Editing a nanobody against a 3-hydroxyacyl-CoA dehydrogenase C-terminal domain

The starting design was a 115-residue nanobody that sat with all three CDR loops and part of its framework against the target, a 3-hydroxyacyl-CoA dehydrogenase C-terminal domain-containing protein from Alveolata.

Target sequence: MGKTCSTSRDTPGFIANRILMPYINEAIFALYENVGTAEDIDKTMKLGTNVPMGPLTLADFVGLDTCLAIMNVLHNDLGDSKYRPCPLLVNYVNAGFLGRKSGRGFYEY

Starting nanobody: QVQLQESGGGLVQAGGSLRLSCAASGSISSNLAMTWYRQAPGKQREWVATMLNGIIFIYASSVEGRFTLSRDNAKNTVYLQMNSLKPEDTAVYYCNLYQQDVEYWGQGTQVTVSS

A model of the two together, with the target as the first chain:
């Protein structure tokens, strides 16, 4: 049986998605749990890490449906509840708030 | 003022390769994000890949392992190397630059992948 499955595990993109998508999901949990506003969360992360955008802005750039799909893949493949998509992310996608492409995500565009 | 120019699109057979360029001119910050989006006829614009500061690269699942972002340090130019192209990669590809809370868009370059 061929075990040469098509996989992106050996690329920098897989590593970044493996770490960065859970990071985005945690930022959404912070919003969901009222730790701060979207603006507060993004500002804090921008200042602390010298990046061009915070995680909630990045989620809107990527697309919330895309973020949800990636989190579902990670949750399913890794089998650990720490990768579950935040309920707020699920609710936003179901409401049609998909980020920049829909005119609204965590921000209005 | 920032302006973006995409280039490198064209017609290619399935399994082939193309290299897209996004050249930025004007006042370019060292703290920026460059994103490729694509849009096929009749579909919503789809995120393809983002580069943060030339250091972090993230890709859509549909292109991961086939597409690679890179930056020329001497130029304000980002490249998207597209390998193992499939007909479903056919779209207009748009470059987006985000800096200082402002985003800029290019005009797009057509990629057509024939079977």
């Amino acid at each position: 049986m061929g075990k040469t499955c098509s996989t992106s595990r050996d690329t920098p993109g897989f590593i970044a998605n493996r770490i960065l998508m859970p990071y985005i999901n945690e930022a959404i949990f912070a919003l969901y749990e009222n730790v701060g506003t979207a603006e507060d969360i993004d500002k804090t992360m921008k200042l602390g890490t010298n990046v061009p955008m915070g995680p909630l802005t990045l989620a809107d750039f990527v697309g919330l449906d895309t973020c949800l799909a990636i989190m579902n893949v990670l949750h399913n493949d890794l089998g650990d509840s720490k990768y579950r998509p935040c309920p707020l992310l699920v609710n936003y996608v179901n409401a049609g708030f998909l980020g920049r492409k829909s005119g609204r995500g965590f921000y209005e565009y | 003022q920032v302006q973006l120019q995409e280039s490198g699109g064209g017609l290619v057979q399935a399994g082939g390769s193309l290299r897209l360029s996004c050249a930025a001119s004007g006042s370019i910050s060292s703290n920026l994000a460059m994103t490729w989006y694509r849009q096929a006829p009749g579909k919503q614009r789809e995120w393809v890949a983002t580069m943060l500061n030339g250091i972090i690269f993230i890709y859509a699942s549909s292109v991961e392992g086939r597409f690679t972002l890179s930056r020329d340090n001497a130029k304000n130019t980002v490249y998207l190397q597209m390998n193992s192209l499939k007909p479903e990669d056919t779209a207009v590809y748009y470059c987006n630059l985000y800096q200082q809370d402002v985003e800029y868009w290019g005009q797009g370059t057509q990629v057509t992948v024939s079977s």

Numbering is sequential along each chain and follows no antibody scheme. The binder's Ile58 lay against target Ala16, Leu20 and Leu58, and its Tyr98 against target Pro52, Met53 and Phe61. CDR1 also met target Pro52, while the framework's Tyr37 and Trp47 engaged the helix carrying target Phe61. In CDR3, Asp101 and Glu103 formed salt bridges with target Lys46 and Arg100, respectively.

Each candidate was made from the best design so far, called the template. All structures and outcomes here reflect a computed view of the interface, with nothing measured at the bench.

1. The S30D candidate and the template were predicted to bind about the same. Neither serine nor aspartate at this CDR1 position made a lasting contact with the target, so the added charge had no evident partner. The starting design remained the template.

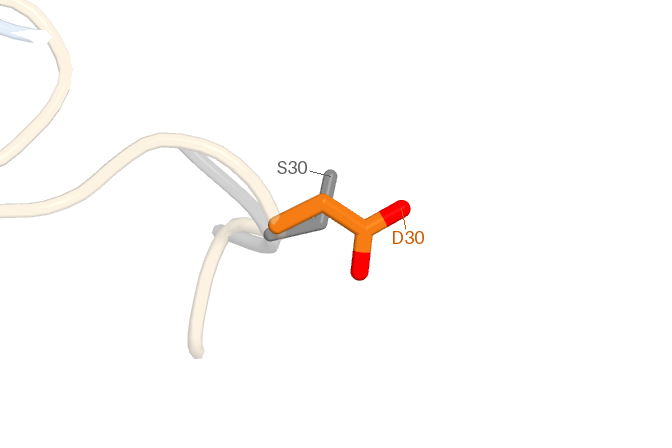
The S30D site, with no target residue near enough to draw; close-ups show old side chains in gray, new ones in orange and target residues in blue. Only one of the repeated predictions is pictured each time, with dashes for its possible hydrogen bonds; the discussion ignores those that don't recur across predictions.

2. With F57V, N96V and E103D, the modelled association improved. The shorter Asp103 kept the salt bridge to target Arg100, though without the glutamate's packing. Both valines only grazed the target, like the residues they replaced, and binder Gln44 gained contact with target Lys101. No single edit could be credited, and all three went into the template.

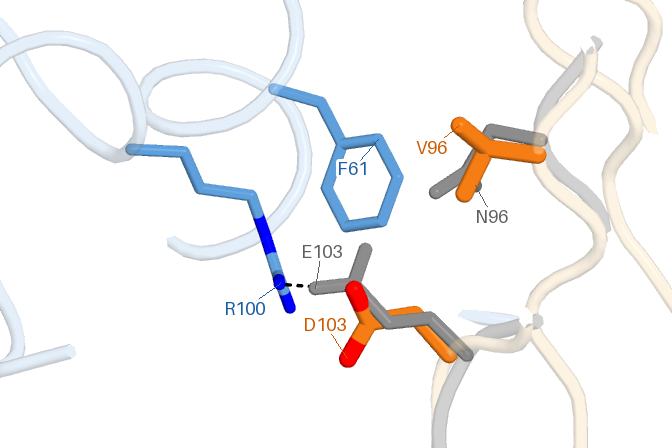
E103D and N96V, with target Phe61 and Arg100.

3. The binder bearing L52G, I56R and Y98F was predicted to engage the target far less tightly than the template. It could not be placed reliably, so its contacts were unknown. Binder Leu52 and Ile56 had made only glancing contacts, whereas Tyr98 had rested on the patch around target Phe61. The lost hydroxyl, the flexible glycine or a charge near target Leu20 might each have contributed.

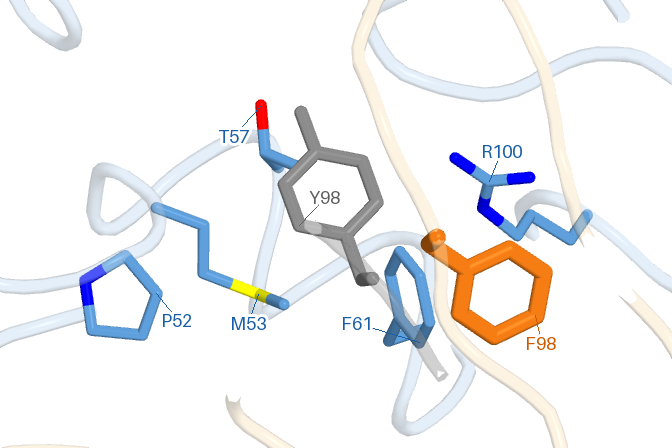
Y98F laid onto the template's pose, with target Pro52, Met53, Thr57 and Phe61.

4. The I28V, L32I and M34V candidate, modelled with the target, was seemingly a stronger binder. Positions 28 and 34 had no persistent contact before or after, and position 32 still only brushed target Pro52. The contacts did not explain the gain, although three beta-branched side chains may have settled CDR1 differently. This became the template.

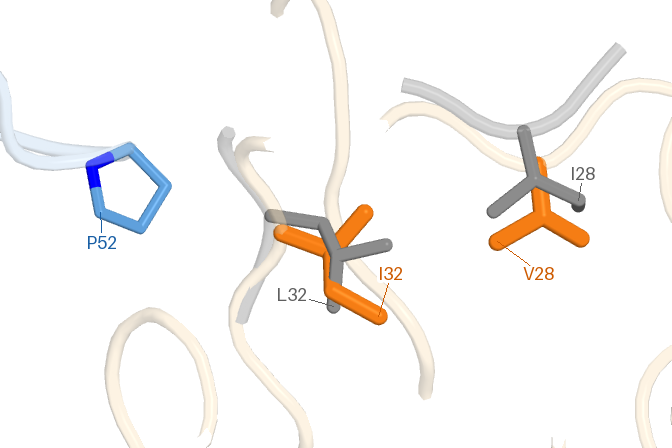
L32I and I28V, with target Pro52.

5. With N31T, T35D and D103E, the complex was expected to be much looser than the template's, and no dependable pose emerged. Binder Asn31 had lain against target Pro52, and Thr35 against target Phe61. Glutamate at 103 had already paired with target Arg100 in the starting design, so suspicion fell more on the other edits, particularly a carboxylate beside a phenyl ring.

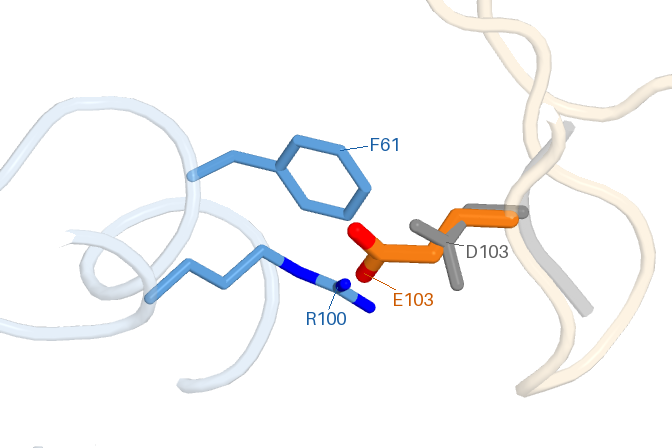
D103E laid onto the template's pose, with target Phe61 and Arg100.

6. In the N31R, T35I and I58T candidate, predicted recognition of the target was far poorer. Binder Ile58 had nestled among target Ala16, Asn17, Leu20 and Leu58, and the smaller, more polar threonine held none of them. Arg31 kept target Pro52, and Ile35 reached target Arg100 as well as Phe61. The binder shifted, however, and its Tyr37 lost a hydrogen bond to the target Phe61 backbone. Lost hydrophobic packing was one plausible cause.

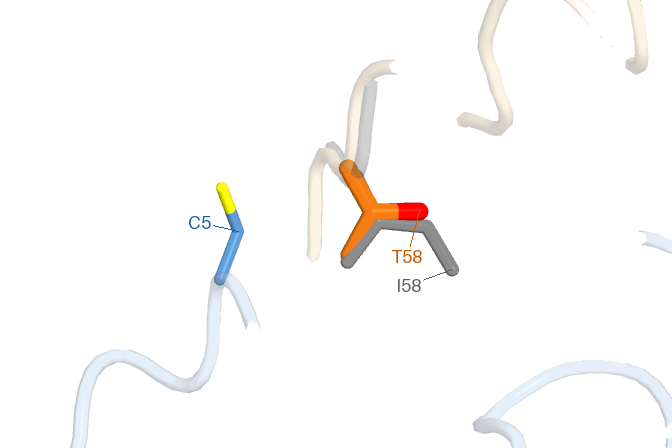
I58T with target Cys5, the template laid onto the candidate's pose.

7. Set against the template, the T35P, Y98R and D101E candidate was predicted to bind far more weakly. It had no trustworthy placement. Binder Thr35 and Tyr98 had shared target Phe61, and Asp101 had paired with target Lys46. Glutamate preserved the charge, but proline could have distorted the strand, and arginine seemed ill suited to a largely nonpolar patch.

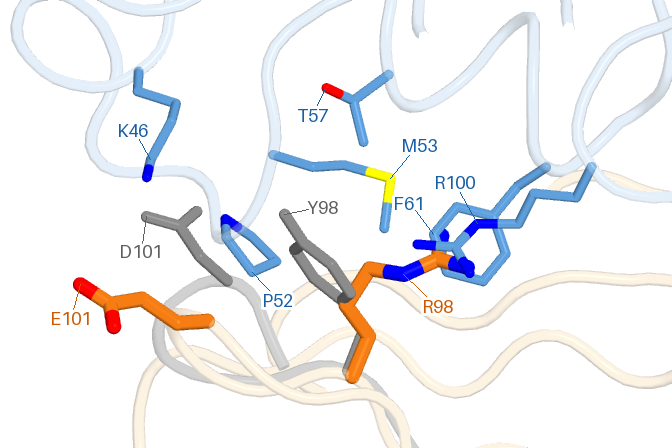
Y98R and D101E laid onto the template's pose, with target Lys46, Met53, Thr57 and Phe61.

8. With I32V, T35M and Y98S, the computed association deteriorated sharply. Binder Tyr98 had covered target Met53, Thr57 and Phe61, a surface that serine scarcely reached. Met35 still met target Phe61 and Val32 stayed marginal, while binder Ile58 lost target Leu58. The missing ring was the most visible change, although its effect was not isolated.

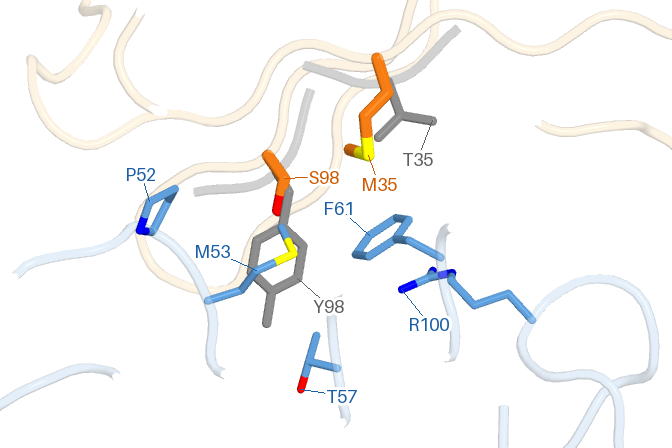
Y98S and T35M, with target Pro52, Met53, Thr57 and Phe61.

9. The binder bearing N31H, V57N and Y59R engaged the target much less tightly than the template in the prediction. Binder Tyr59 had lain over target Gly13, where the lack of a side chain allows a close approach, and its backbone had hydrogen-bonded to target Asn17. Arginine kept neither interaction, and Asn57 lost the valine's light contacts. His31 stayed on target Pro52, suggesting that the trouble lay mainly in CDR2.

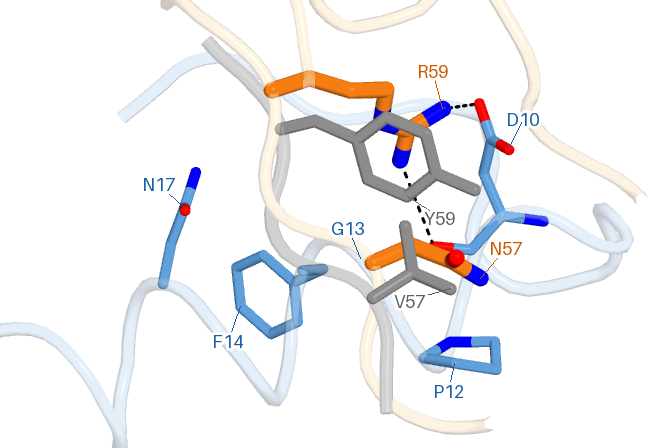
Y59R and V57N, with target Pro12, Gly13, Phe14 and Asn17.

10. Modelled with the target, the T35G, N53I and Y98S candidate appeared a far weaker binder, with no well-defined pose. Two edits cut back side chains that had flanked target Phe61. The third replaced binder Asn53, which had hydrogen-bonded to the backbone of target Asn50. Stripping so much packing from one aromatic ring was probably costly.

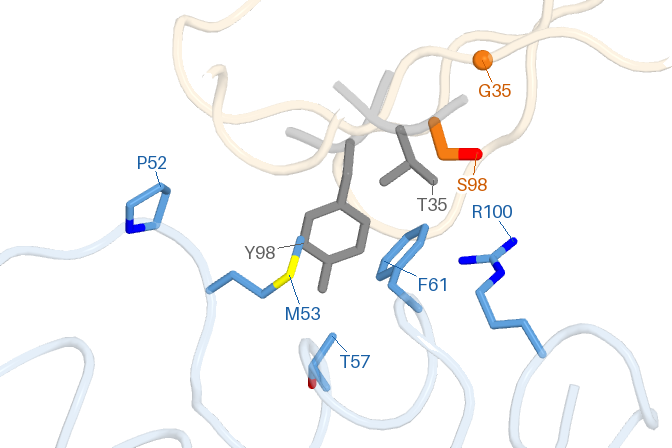
Y98S and T35G, with target Met53, Thr57 and Phe61.

11. With D101V alone, the complex was predicted to be looser than the template's. The aspartate had formed a salt bridge with target Lys46, whereas the uncharged valine merely brushed that lysine. As a single edit, this gave direct support for the value of the ion pair, and the template kept Asp101.

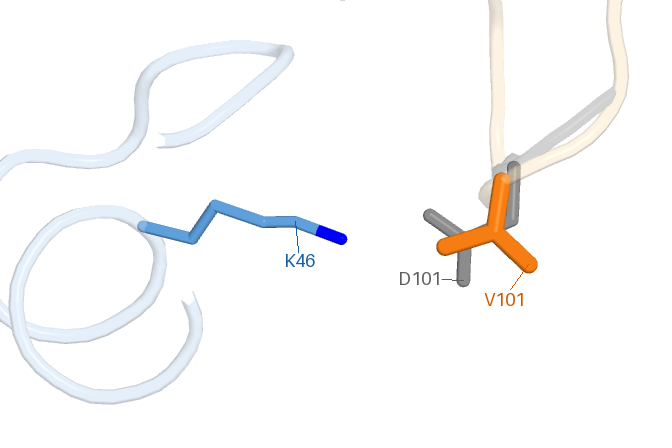
D101V, with target Lys46.

12. In the A33T, T50E and I58L candidate, modelled recognition was much poorer. The binder took a different pose: position 33 left target Pro52 and position 50 left target Leu58, both landing on target Phe61. The new leucine abandoned the isoleucine's site and only skimmed target Phe61 and Val62. A charge facing a target leucine may have driven the move, as might the altered shape at 33 or 58.

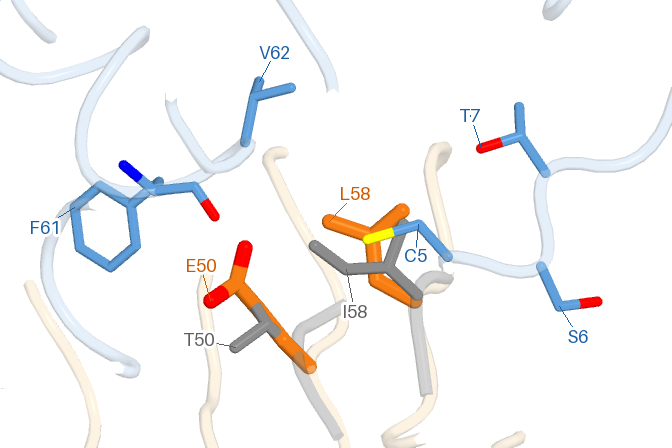
I58L and T50E with target Phe61 and Val62, the template laid onto the candidate's pose.

13. Compared with the template, the I58E, Y59F and Y98S candidate was expected to bind much more weakly. No convincing arrangement was found. The edits put a carboxylate where isoleucine had met target Leu20 and Leu58, took the hydroxyl from binder Tyr59 and removed the ring beside target Phe61. Both hydrophobic patches were probably compromised together.

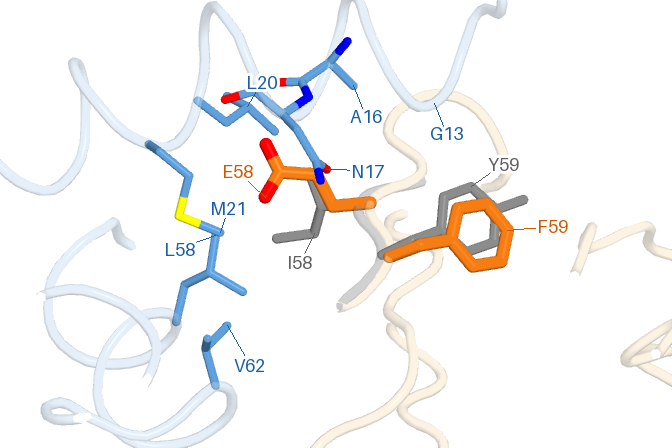
I58E and Y59F laid onto the template's pose, with target Gly13, Ala16, Asn17, Leu20 and Leu58.

14. With L52F, N53M and Y59N, the predicted association deteriorated greatly. The larger Phe52 reached beyond target Pro52 to target Met53 and Leu58. However, the binder's new methionine lost the hydrogen bond to target Asn50, and Asn59 let go of target Gly13 and Asn17. As with arginine at 59, a backbone hydrogen bond vanished, hinting that the tyrosine helped position the main chain.

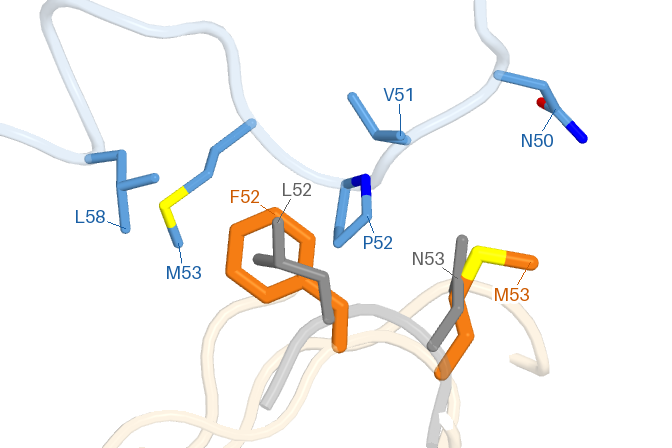
L52F and N53M, with target Asn50, Pro52, Met53 and Leu58.

15. The binder bearing L52K, Y59M and Y98Q was computed to hold the target far less tightly than the template did. Its position on the target was unresolved. Lysine replaced a leucine that had leaned on target Pro52, and flexible chains replaced the tyrosines at target Gly13 and Phe61. These uncharged surfaces presumably suited the original side chains better.

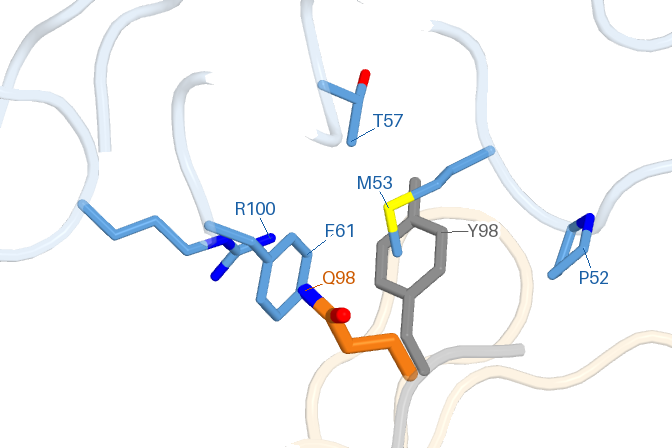
Y98Q laid onto the template's pose, with target Met53, Thr57 and Phe61.

16. The N31Y, I58L and D101Y candidate, as modelled, seemed a much weaker binder and could not be positioned with confidence. It lacked the acid that had paired with target Lys46, added bulk by target Pro52 and changed the branching against target Leu20. The drop exceeded that for D101V, suggesting that more than the salt bridge was involved.

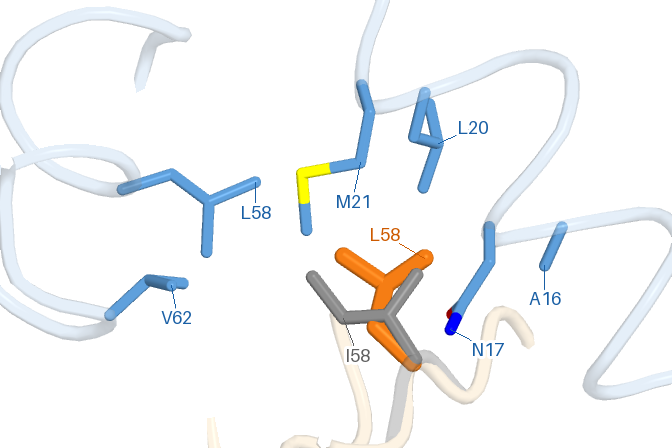
I58L laid onto the template's pose, with target Ala16, Asn17, Leu20 and Leu58.

17. With N31L, I32W and D103E, the predicted complex was far looser than the template's. Trp32 spread over target Pro52, Met53 and Leu58, and Glu103 kept the bridge to target Arg100. Yet the binder shifted: positions 31 and 33 lost target Pro52, while Thr35's packing and Tyr37's hydrogen bond at target Phe61 both went. The bulky indole may have gained its contacts by displacing its neighbours.

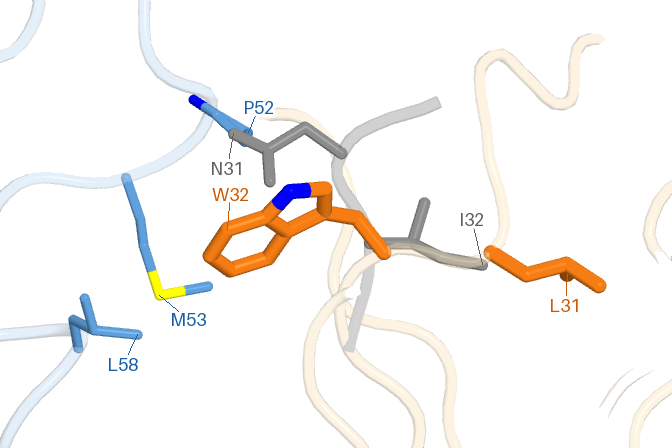
I32W and N31L with target Pro52, Met53 and Leu58, the template laid onto the candidate's pose.

18. In the N31T, Y59T and Y98H candidate, computed recognition was far poorer, and no pose was secure enough to interpret. The original residues had met target Pro52, Gly13 and Phe61, respectively. Histidine retained a ring, but a smaller and more polar one, and threonine at 59 probably could not cover what tyrosine had.

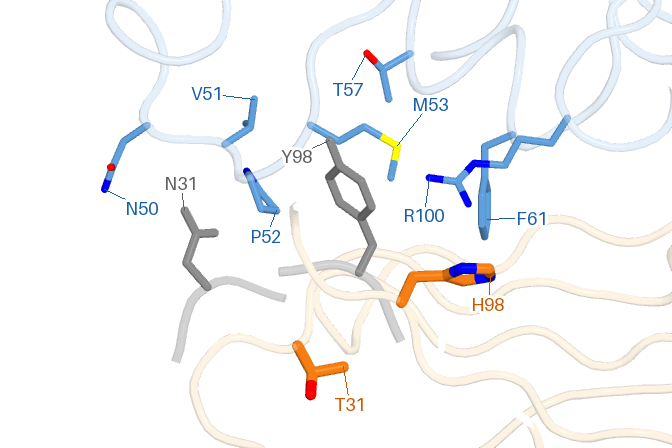
Y98H and N31T, with target Pro52, Met53, Thr57 and Phe61.

19. Against the template, still candidate 4, the G54E candidate was predicted to bind more tightly. Neither glycine nor glutamate held a stable target contact. Nearby, binder Leu52 traded target Pro52 for target Met53, and binder Asn53 lost both its contact with target Pro52 and its hydrogen bond to target Asn50. Replacing glycine may have reshaped CDR2, but the contacts alone did not account for the gain. The edit was kept.

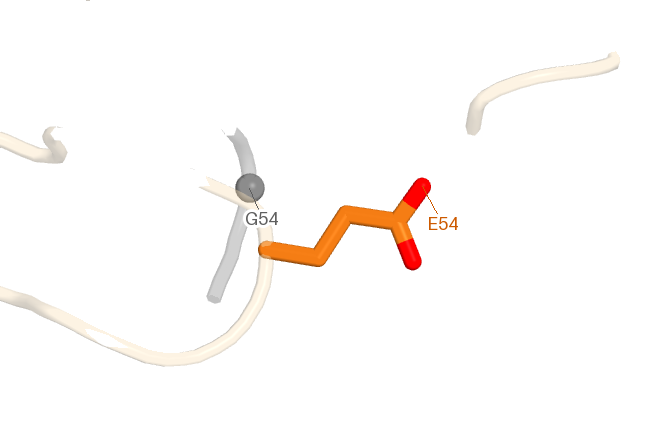
The G54E site, with no target residue close enough to draw.

Candidate 19 was the best design overall and was predicted to bind far better than the start. It carried I28V, L32I, M34V, G54E, F57V, N96V and E103D.

Final nanobody: QVQLQESGGGLVQAGGSLRLSCAASGSVSSNIAVTWYRQAPGKQREWVATMLNEIIVIYASSVEGRFTLSRDNAKNTVYLQMNSLKPEDTAVYYCVLYQQDVDYWGQGTQVTVSS

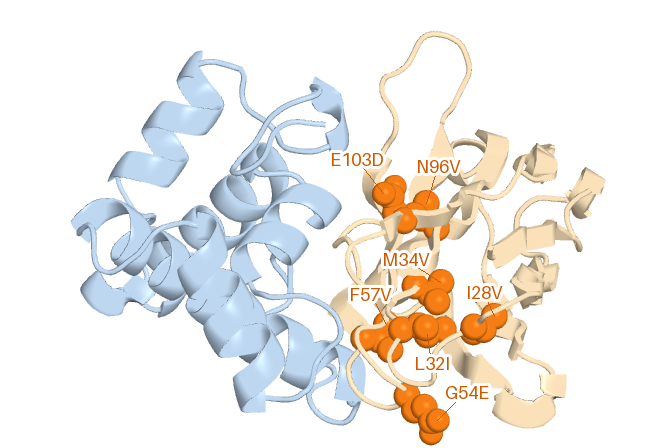
The final complex, with the target pale blue, the binder pale orange and side chains that differ from the start as orange spheres.

For this target, the predictions favored a binder that covered two neighbouring, largely hydrophobic patches. One took the beta-branched Ile58 against target Ala16, Asn17, Leu20 and Leu58, with Tyr59 alongside at target Gly13. The other took the large ring of Tyr98 across target Pro52, Met53, Thr57 and Phe61, supported by a small, neutral Thr35 and the framework aromatics Tyr37 and Trp47. Every candidate that changed binder position 31, 35, 58, 59 or 98 fared far worse, though always with other edits present, so their individual importance remained an inference.

The predictions also favored acids at binder positions 101 and 103, facing target Lys46 and Arg100, with the clearest evidence for Asp101. The hydrogen bond from binder Asn53 appeared dispensable. They disfavored shrinking or charging the residues on the hydrophobic patches, and extra contacts from bulky aromatics at 32 or 52 did not rescue the candidates carrying them. The predicted gains came from edits that left the central residues and both salt bridges in place, mostly at positions with little or no contact with the target.